# Substituting residues in a minibinder against a SUKH superfamily protein

The target was a SUKH superfamily protein from Verrucomicrobiaceae, or possibly one domain of it. Its binding site consisted mostly of loops, with a few strand and helix residues, and mixed aromatic rings and prolines with charged side chains.

Target sequence: MGLSADIAMQFCGRQITAAELDAFEGRHGVSLPKGYRKFMRAYNGGMVSPLAHFTFLDRDYCLHSLYSLNDNFPYELDRMCKSLNWEMAYSLGHLCFGRDPGGSEFFIATRGPDSGAIHFVDREEALGLGVVRIADSFRQLMEGLVPA

Starting minibinder, 75 residues: GFEDFTPEERDRQFELAAEAFVEAYRRLGPRLTRETFAELVLAQEAVFARFRQNTDNPAEELREAYDKIIEEREQ

A model of the two together, with the target as the first chain:
């Protein structure tokens, strides 16, 4: 599972099937990294509790909410993919999967040698500038979360 | 609205919105439910959707919305 011992997921999405994840992959032309796929099968998104940070190069990144597939919650994965103006990121195989409390978002690479790499994108800087690669894999990110 | 703000002003509004969310999250504490969490999320999205319509202080508007949501739980 890879979740830090001090962290829990709350308000997880409904349990989803492998077939639902396969259908998502087909709709969006992505191949979900194994760690993220396992997380979706186990939790299907939700809220990280308590508030927690991942630290990279002396900066803290708060992954607070992860999107849920085929669920009524507003942070629904298909909805968030459609409502975000991240066409370049998606065309390059990056999937937006979660956000911090202010709405800045986390992306996971789904293709190529960097598959699994995690990027943080400041909501404001989505217009051009603030992309930071903060982790090598979904597992590294989730295991690295520390309570605030 | 949004296109009238400098990058620094926009960053400041996002920072204040994050602070408002964290404050609401902490004030609710064990009373936070999935439904209330959804209300906080939708309020944030609504406020920033209106930002393009010449809202001068979206973070303050968000804080006011969160106060109302919390008051409904405190009775």
């Amino acid at each position: 599972m890879g979740l830090s011992a001090d962290i829990a997921m709350q308000f997880c999405g409904r349990q989803i099937t492998a077939a639902e994840l396969d259908a998502f992959e087909g709709r969006h032309g992505v191949s979900l990294p194994k760690g993220y796929r396992k997380f979706m099968r186990a939790y299907n998104g939700g809220m990280v509790s308590p508030l927690a940070h991942f630290t990279f190069l002396d900066r803290d990144y708060c992954l607070h909410s992860l999107y849920s597939l085929n669920d009524n919650f507003p942070y629904e994965l298909d909805r968030m993919c459609k409502s975000l103006n991240w066409e370049m990121a998606y065309s390059l195989g990056h999937l937006c999967f979660g956000r911090d409390p202010g709405g800045s978002e986390f992306f996971i690479a789904t293709r190529g040698p960097d598959s699994g790499a995690i990027h943080f994108v400041d909501r404001e800087e989505a217009l051009g500038l603030g992309v930071v690669r903060i982790a090598d894999s979904f597992r590294q990110l989730m295991e690295g979360l520390v309570p605030a | 609205g949004f296109e009238d703000f400098t990058p620094e002003e926009r960053d400041r509004q996002f920072e204040l919105a994050a602070e408002a969310f964290v404050e609401a999250y902490r004030r609710l504490g064990p009373r936070l439910t999935r439904e209330t969490f959804a209300e906080l999320v939708l309020a944030q999205e609504a406020v920033f959707a209106r930002f393009r319509q010449n809202t001068d202080n979206p973070a303050e508007e968000l804080r006011e919305a969160y106060d109302k949501i919390i008051e409904e739980r405190e009775q």

The binder's first helix ran from target E124 and R123, past P101, to L51 and M47. A connecting loop lay against target F11, and the second helix covered target F73, P74 and Y75 and reached R79. Each mutant was built on the running best, initially this design, and compared with it. All structures and binding outcomes here were computed, not measured.

## P7K + R34V

The predicted grip of the P7K + R34V mutant loosened sharply, and no reliable pose emerged. Binder P7 had only grazed target E124. R34, in helix 2, had packed on target F11 and F73, hydrogen-bonded to the F11 backbone and formed a salt bridge with D71. Valine has neither arginine's reach nor its charge, making R34V the likelier cause, though it was not tested alone.

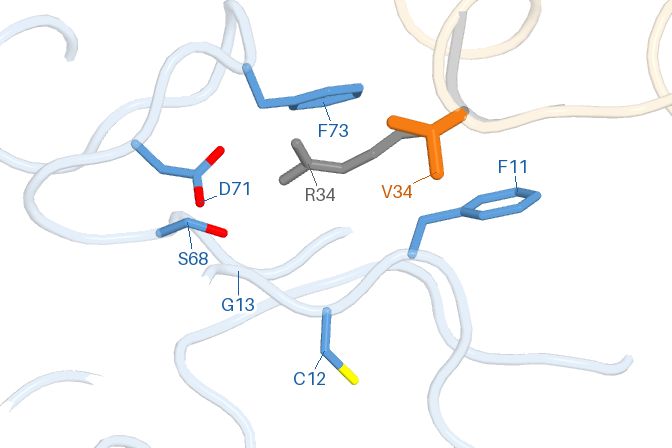
R34V laid onto the earlier pose near target F11, D71 and F73, with the old side chain gray, the new one orange and target residues blue. Each close-up shows one of several predicted models, with close polar atoms joined by dashes; the description keeps to bonds found in a majority of the models.

## T33V + F37I

Against the running best, T33V + F37I lost heavily on predicted affinity and could not be placed with confidence. Binder T33, in the loop, had just brushed target F11, whereas F37 in helix 2 had nestled among target F11, M47, H64 and F73. Isoleucine is hydrophobic too, but probably could not span that patch as a flat ring does. T33V may also have contributed.

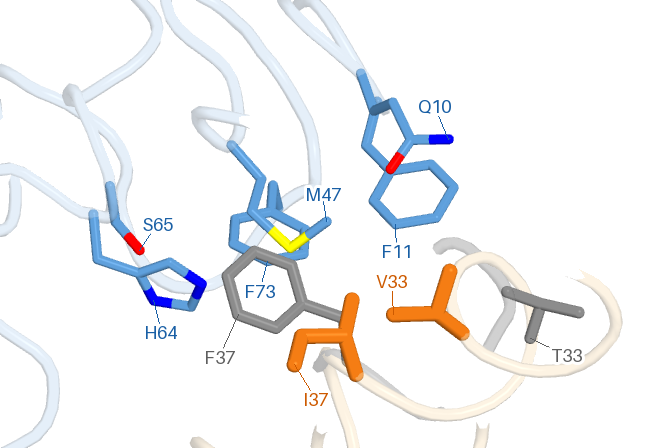
T33V + F37I laid onto the earlier pose near target F11, M47, H64 and F73.

## Y25V

Changing the binder by Y25V improved predicted binding. The tyrosine in helix 1 had rested on target M47 and L51, and valine kept only M47. Binder R10 also lost its salt bridge with target E124. A small hydrophobic side chain may have fitted this spot more easily, but the contacts did not explain the gain. Y25V became the running best.

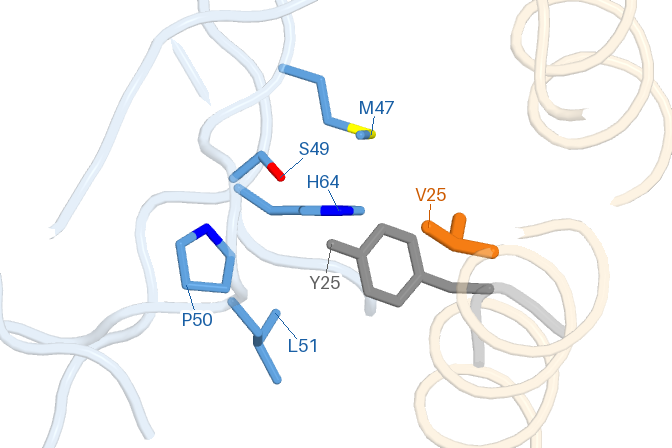
Y25V beside target M47, L51 and H64.

## V25Y + Q44D

V25Y + Q44D was expected to weaken the complex greatly, and its pose was uncertain. Restoring tyrosine beside target M47 made this mutant simply the starting design plus Q44D, which pointed to position 44 as the reason the pose failed. There, in helix 2, glutamine had hydrogen-bonded to the backbone of target P101. Aspartate is shorter and has no side-chain hydrogen to donate to a backbone carbonyl.

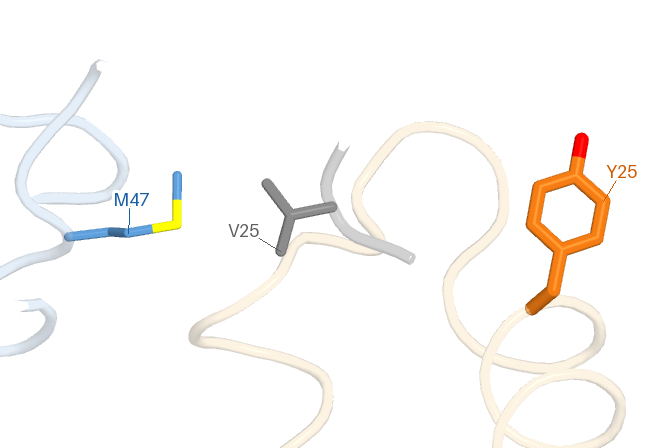
V25Y laid onto the earlier pose beside target M47.

## L32S + V41I

Honestly, L32S + V41I looked like a big step backward in the predictions, with no trustworthy pose. Binder L32 had covered target F11 and M47 from the loop, and V41 had met target P74 and Y75 from helix 2. Small, polar serine could have left the first patch exposed, or isoleucine could have crowded the second.

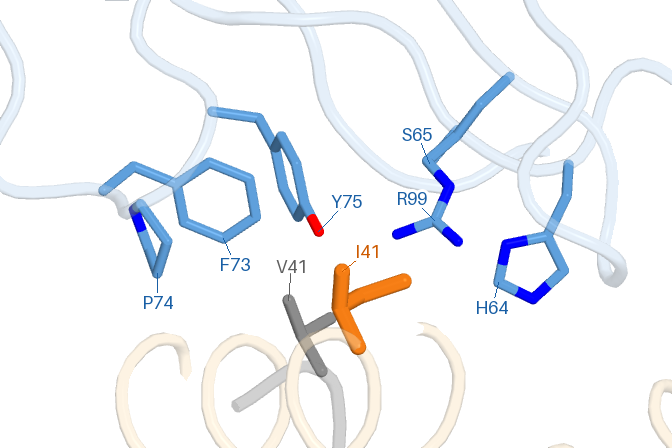
V41I near target F73, P74 and Y75.

## V22L + F37L

Once V22L + F37L was in the sequence, predicted affinity was lower. Binder L22 touched target L51 and P101, as valine had. L37 kept target M47 and F73 but lost F11 and H64, suggesting that leucine filled the ring's space incompletely. Elsewhere, binder Q44 gained a hydrogen bond to target R99 and contact with G102, and E45 a hydrogen bond to target Y75, but these evidently did not compensate.

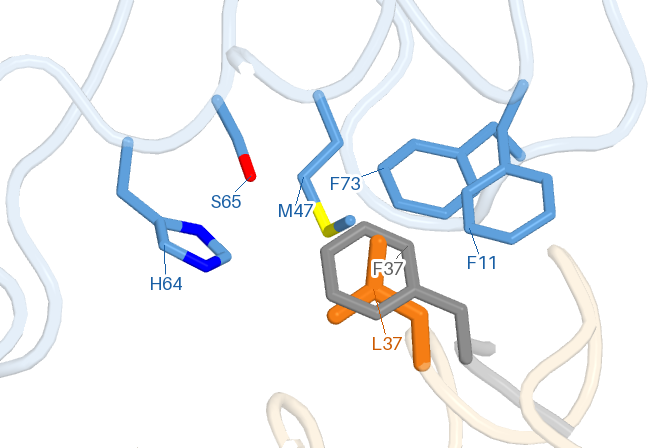
F37L among target F11, M47, H64 and F73.

## A18E + A38L

The modelled hold of A18E + A38L on the target slackened drastically, leaving no dependable pose. Binder A18 in helix 1 had sat against target P101, and A38 in helix 2 against target F73 and P74. Where a lone methyl group already reaches the target, a larger side chain may push the helix away. Glutamate also brought charge to a nonpolar contact. Either substitution could have been responsible.

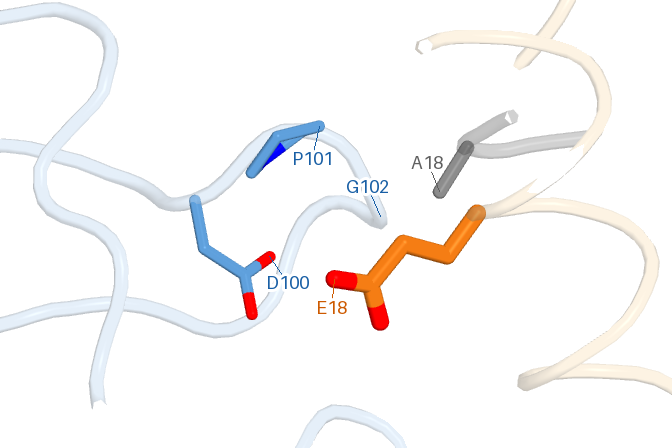
A18E beside target D100, P101 and G102.

## F14Y

F14Y lost to the running best on computed affinity. The ring in helix 1 still lay on target R123 and E124, and its new hydroxyl allowed a hydrogen bond to E124. The contacts therefore did not account for the decline, although a bond like this can earn little when both partners must give up water to form it.

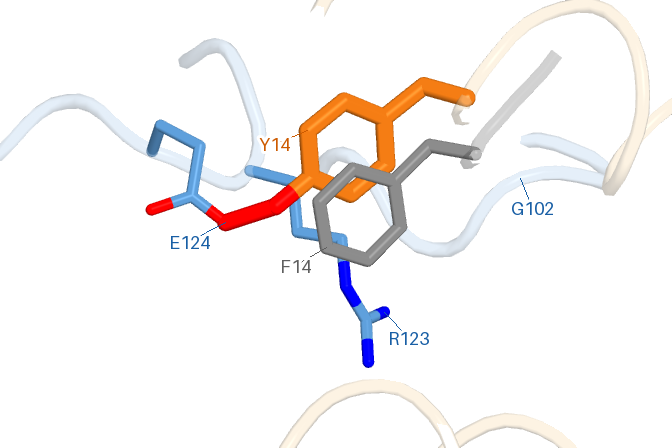
F14Y next to target G102, R123 and E124.

## F21I + Q44N

With F21I + Q44N, the forecast for binding was a steep decline, and the binder found no convincing position. Binder F21 had packed on target H64 and P101 from helix 1. Isoleucine branches close to the backbone and may have fitted there poorly. Asparagine kept the amide of binder Q44 but, being a carbon shorter, may have fallen short of the target P101 backbone.

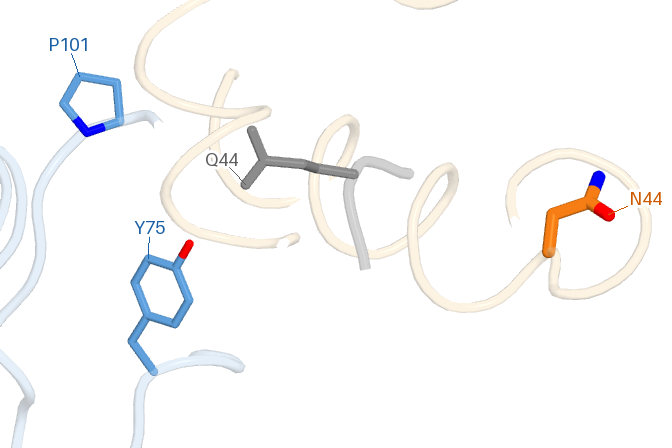
Q44N laid onto the earlier pose near target Y75 and P101.

## A18G + V47L

A18G + V47L was expected to strengthen the complex. Alanine had pressed on target P101, while glycine only skimmed P101 and G102, and binder D11 regained contact with target E124. Binder position 47, in helix 2, made no lasting target contact as either valine or leucine. Glycine may have let helix 1 settle more comfortably, or leucine, a better helix former than valine, may have steadied the binder. Both were carried into the new running best.

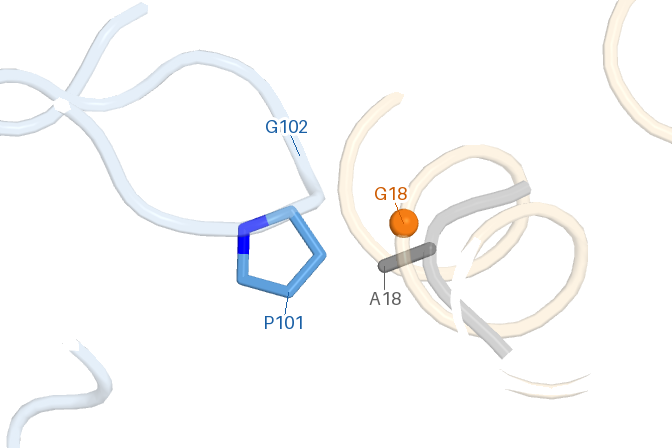
A18G opposite target P101 and G102.

## F14Y + F21L

The F14Y + F21L mutant looked like an improvement in the modelling. Binder Y14 lay on target R123 and E124, this time without the hydrogen bond, and L21 kept phenylalanine's contacts with target H64 and P101. Unchanged partners offered no clear explanation. Since F14Y had fared worse alone, a better fit by leucine was plausible, but A18G + V47L had arrived in the meantime, so the credit stayed unassigned. The pair joined the running best.

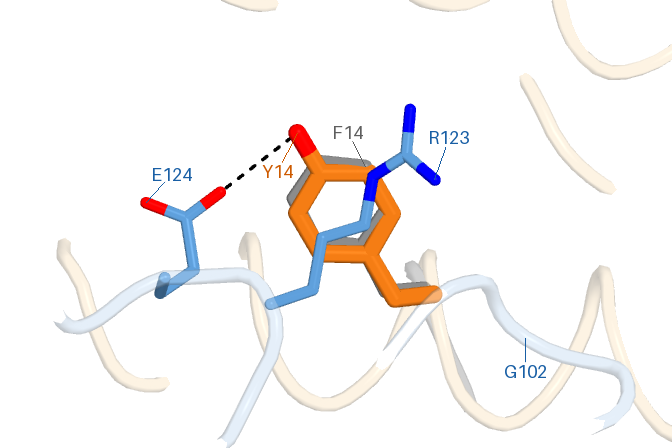
F14Y alongside target G102, R123 and E124.

## L32Q + R34G

With L32Q + R34G in place, predicted affinity was far lower and the pose unresolved. Glutamine put a polar amide where binder L32 had covered target F11 and M47. Glycine removed the whole R34 side chain, which had engaged target F11, D71 and F73 and by now also hydrogen-bonded to N72. Both positions had featured in earlier large losses, though always with a second substitution.

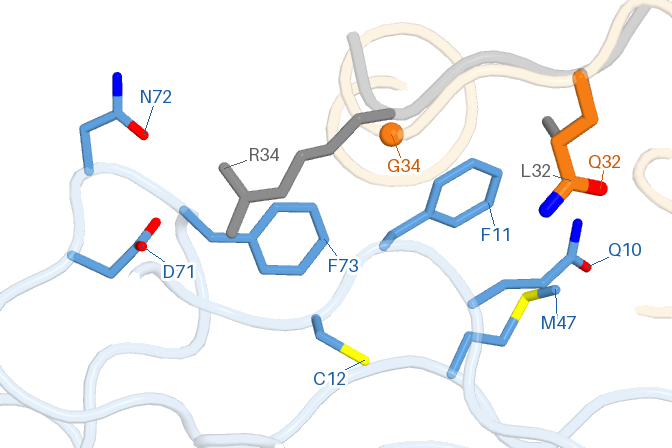
L32Q + R34G laid onto the earlier pose near target F11, M47, D71, N72 and F73.

## D11A + E15R

The predicted grip of D11A + E15R neither tightened nor loosened appreciably. In helix 1, alanine removed a negative charge near target D122, but traded packing on E124 for glancing contact with E124, E125 and A126. Binder R15 reached target A126, where glutamate had made no regular contact.

Further along, binder V25 lost target M47, V41 lost target F73, and R34 lost its hydrogen bond to the target F11 backbone. Gains and losses may have cancelled, and the pair was not kept.

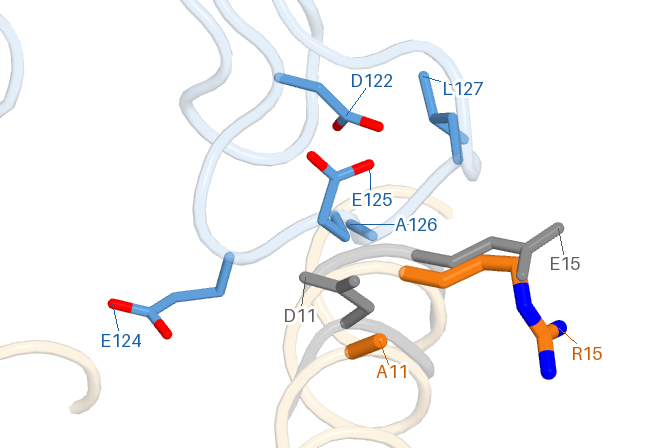
D11A + E15R near target D122, E124, E125 and A126.

## F2P

Set against the running best, F2P came out behind on predicted affinity. Neither residue at this position, in the binder's N-terminal loop, held any persistent contact with the target. Binder V25 lost its packing on target M47, hinting at an indirect shift, but the contacts left the cause unclear.

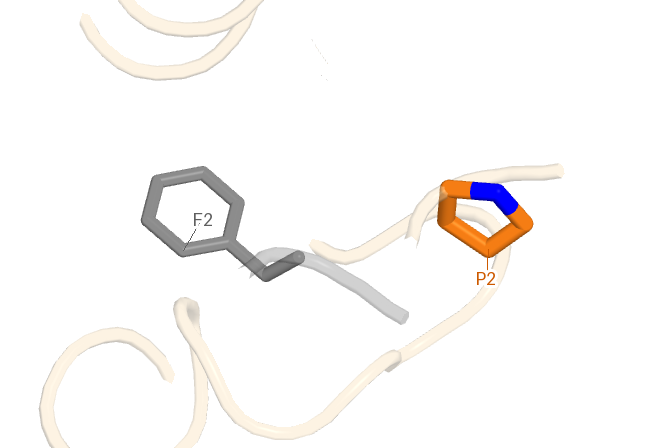
F2P, with the old binder laid onto the new pose and no target residue close enough to draw.

## G18D + L42H

The binder took G18D + L42H, and the computed result was a severe decline with no credible pose. Aspartate added bulk and charge where binder G18 had lain just off target P101 and G102, much as glutamate had earlier. Histidine put a polar ring where L42, in helix 2, had packed on target P74. Either could have spoiled a nonpolar contact with a proline.

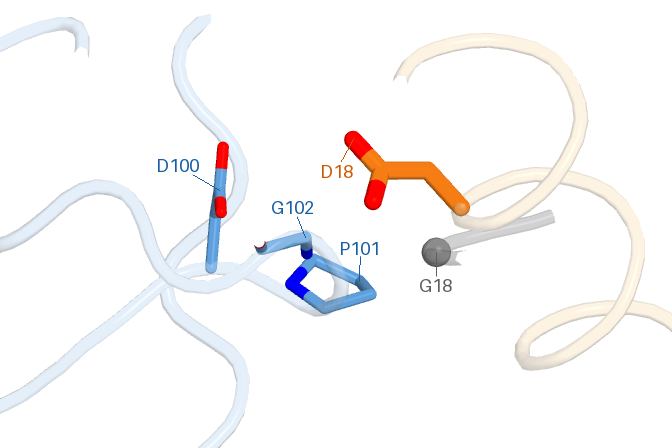
G18D facing target D100, P101 and G102.

## F37I + Q44L

F37I + Q44L was expected to weaken the complex substantially, and again the placement was unreliable. Isoleucine removed the binder ring that had bridged target F11, M47, H64 and F73. Leucine's side chain could not reproduce the hydrogen bond from binder Q44 to the target P101 backbone. Taken with the aspartate and asparagine mutants, this suggested that position 44 needed both glutamine's length and its amide.

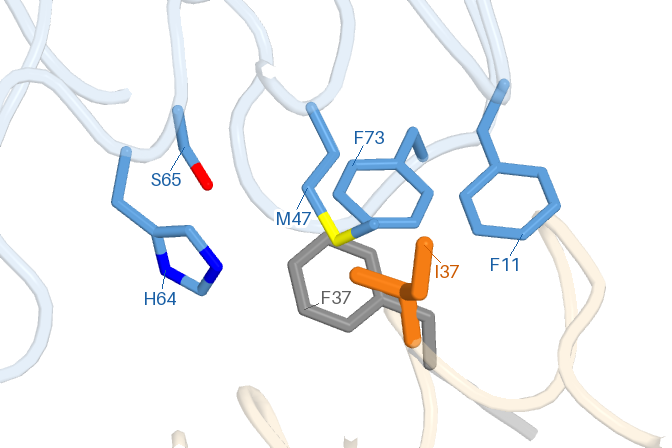
F37I laid onto the earlier pose among target F11, M47, H64 and F73.

## L21W + E45L

Frankly, L21W + E45L looked like a major setback for predicted binding, with no settled pose. The space by target H64 and P101 had accepted phenylalanine and leucine at binder position 21, but tryptophan's double ring may have been too big. In helix 2, leucine removed the charge that E45 had used for a salt bridge with target R79. The two effects could not be separated.

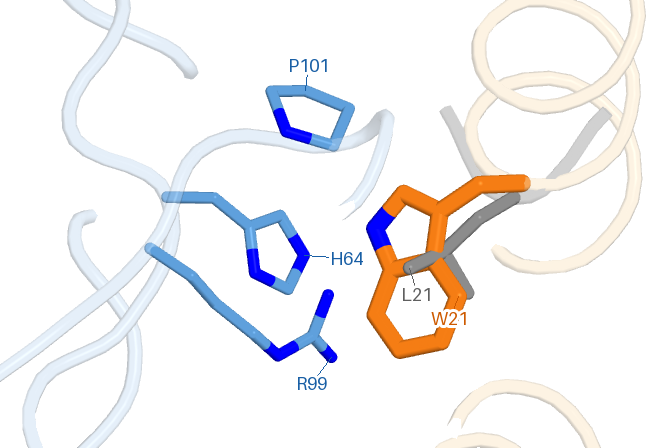
L21W near target H64, R99 and P101.

## T33F

Once T33F was introduced, modelled affinity was much lower, and no pose could be trusted. This single substitution showed that a residue making only faint contact with target F11 could still matter greatly. Threonine just ahead of a helix often caps it, so phenylalanine may have unsettled the start of helix 2, or crowded the binder loop. Lost capping would also fit the earlier mutant containing T33V.

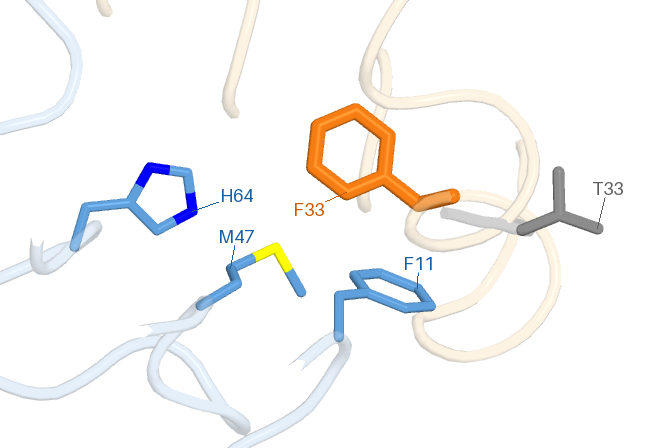
T33F laid onto the earlier pose near target F11, M47 and H64.

## The final design

The best design overall carried F14Y + A18G + F21L + Y25V + V47L. It was predicted to bind far better than the start, with a confidently modelled interface.

Final sequence: GFEDFTPEERDRQYELAGEALVEAVRRLGPRLTRETFAELVLAQEALFARFRQNTDNPAEELREAYDKIIEEREQ

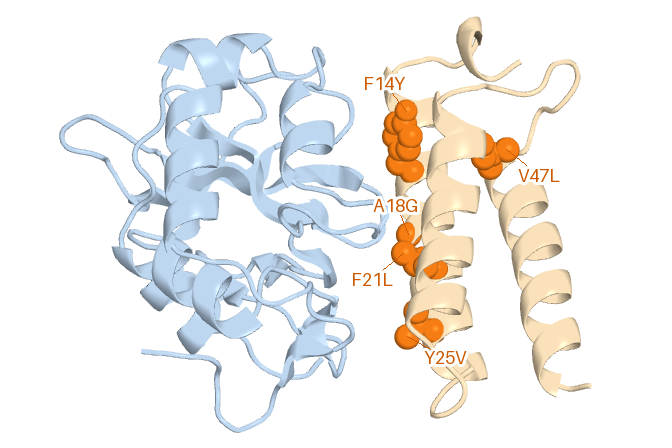
The final complex, with the target pale blue, the binder pale orange and side chains that differ from the start as orange spheres.

## What this target wanted from a binder

The predictions favored a hydrophobic center around target F11, M47, H64 and F73, covered by an aromatic ring at binder position 37 and leucine at 32. Binder A38, V41 and L42 extended that nonpolar surface across target F73, P74 and Y75. Around it sat long polar side chains: binder R34 for target D71, N72 and the F11 backbone, Q44 for the target P101 backbone, and E45 for target R79. Much of this evidence came from paired substitutions, so individual contributions remained uncertain.

Along helix 1, the predictions favored modest side chains: glycine at 18, leucine at 21 and valine at 22 around target P101, and valine at 25 against target M47. An aromatic residue at binder position 14 lay on target R123 and E124, with binder R10 pairing with E124.

They argued against acidic residues at binder position 18, isoleucine or tryptophan at 21, polar residues at 32, bulk at 33, and replacing R34, F37 or Q44. Extra contacts alone did not guarantee better predicted binding.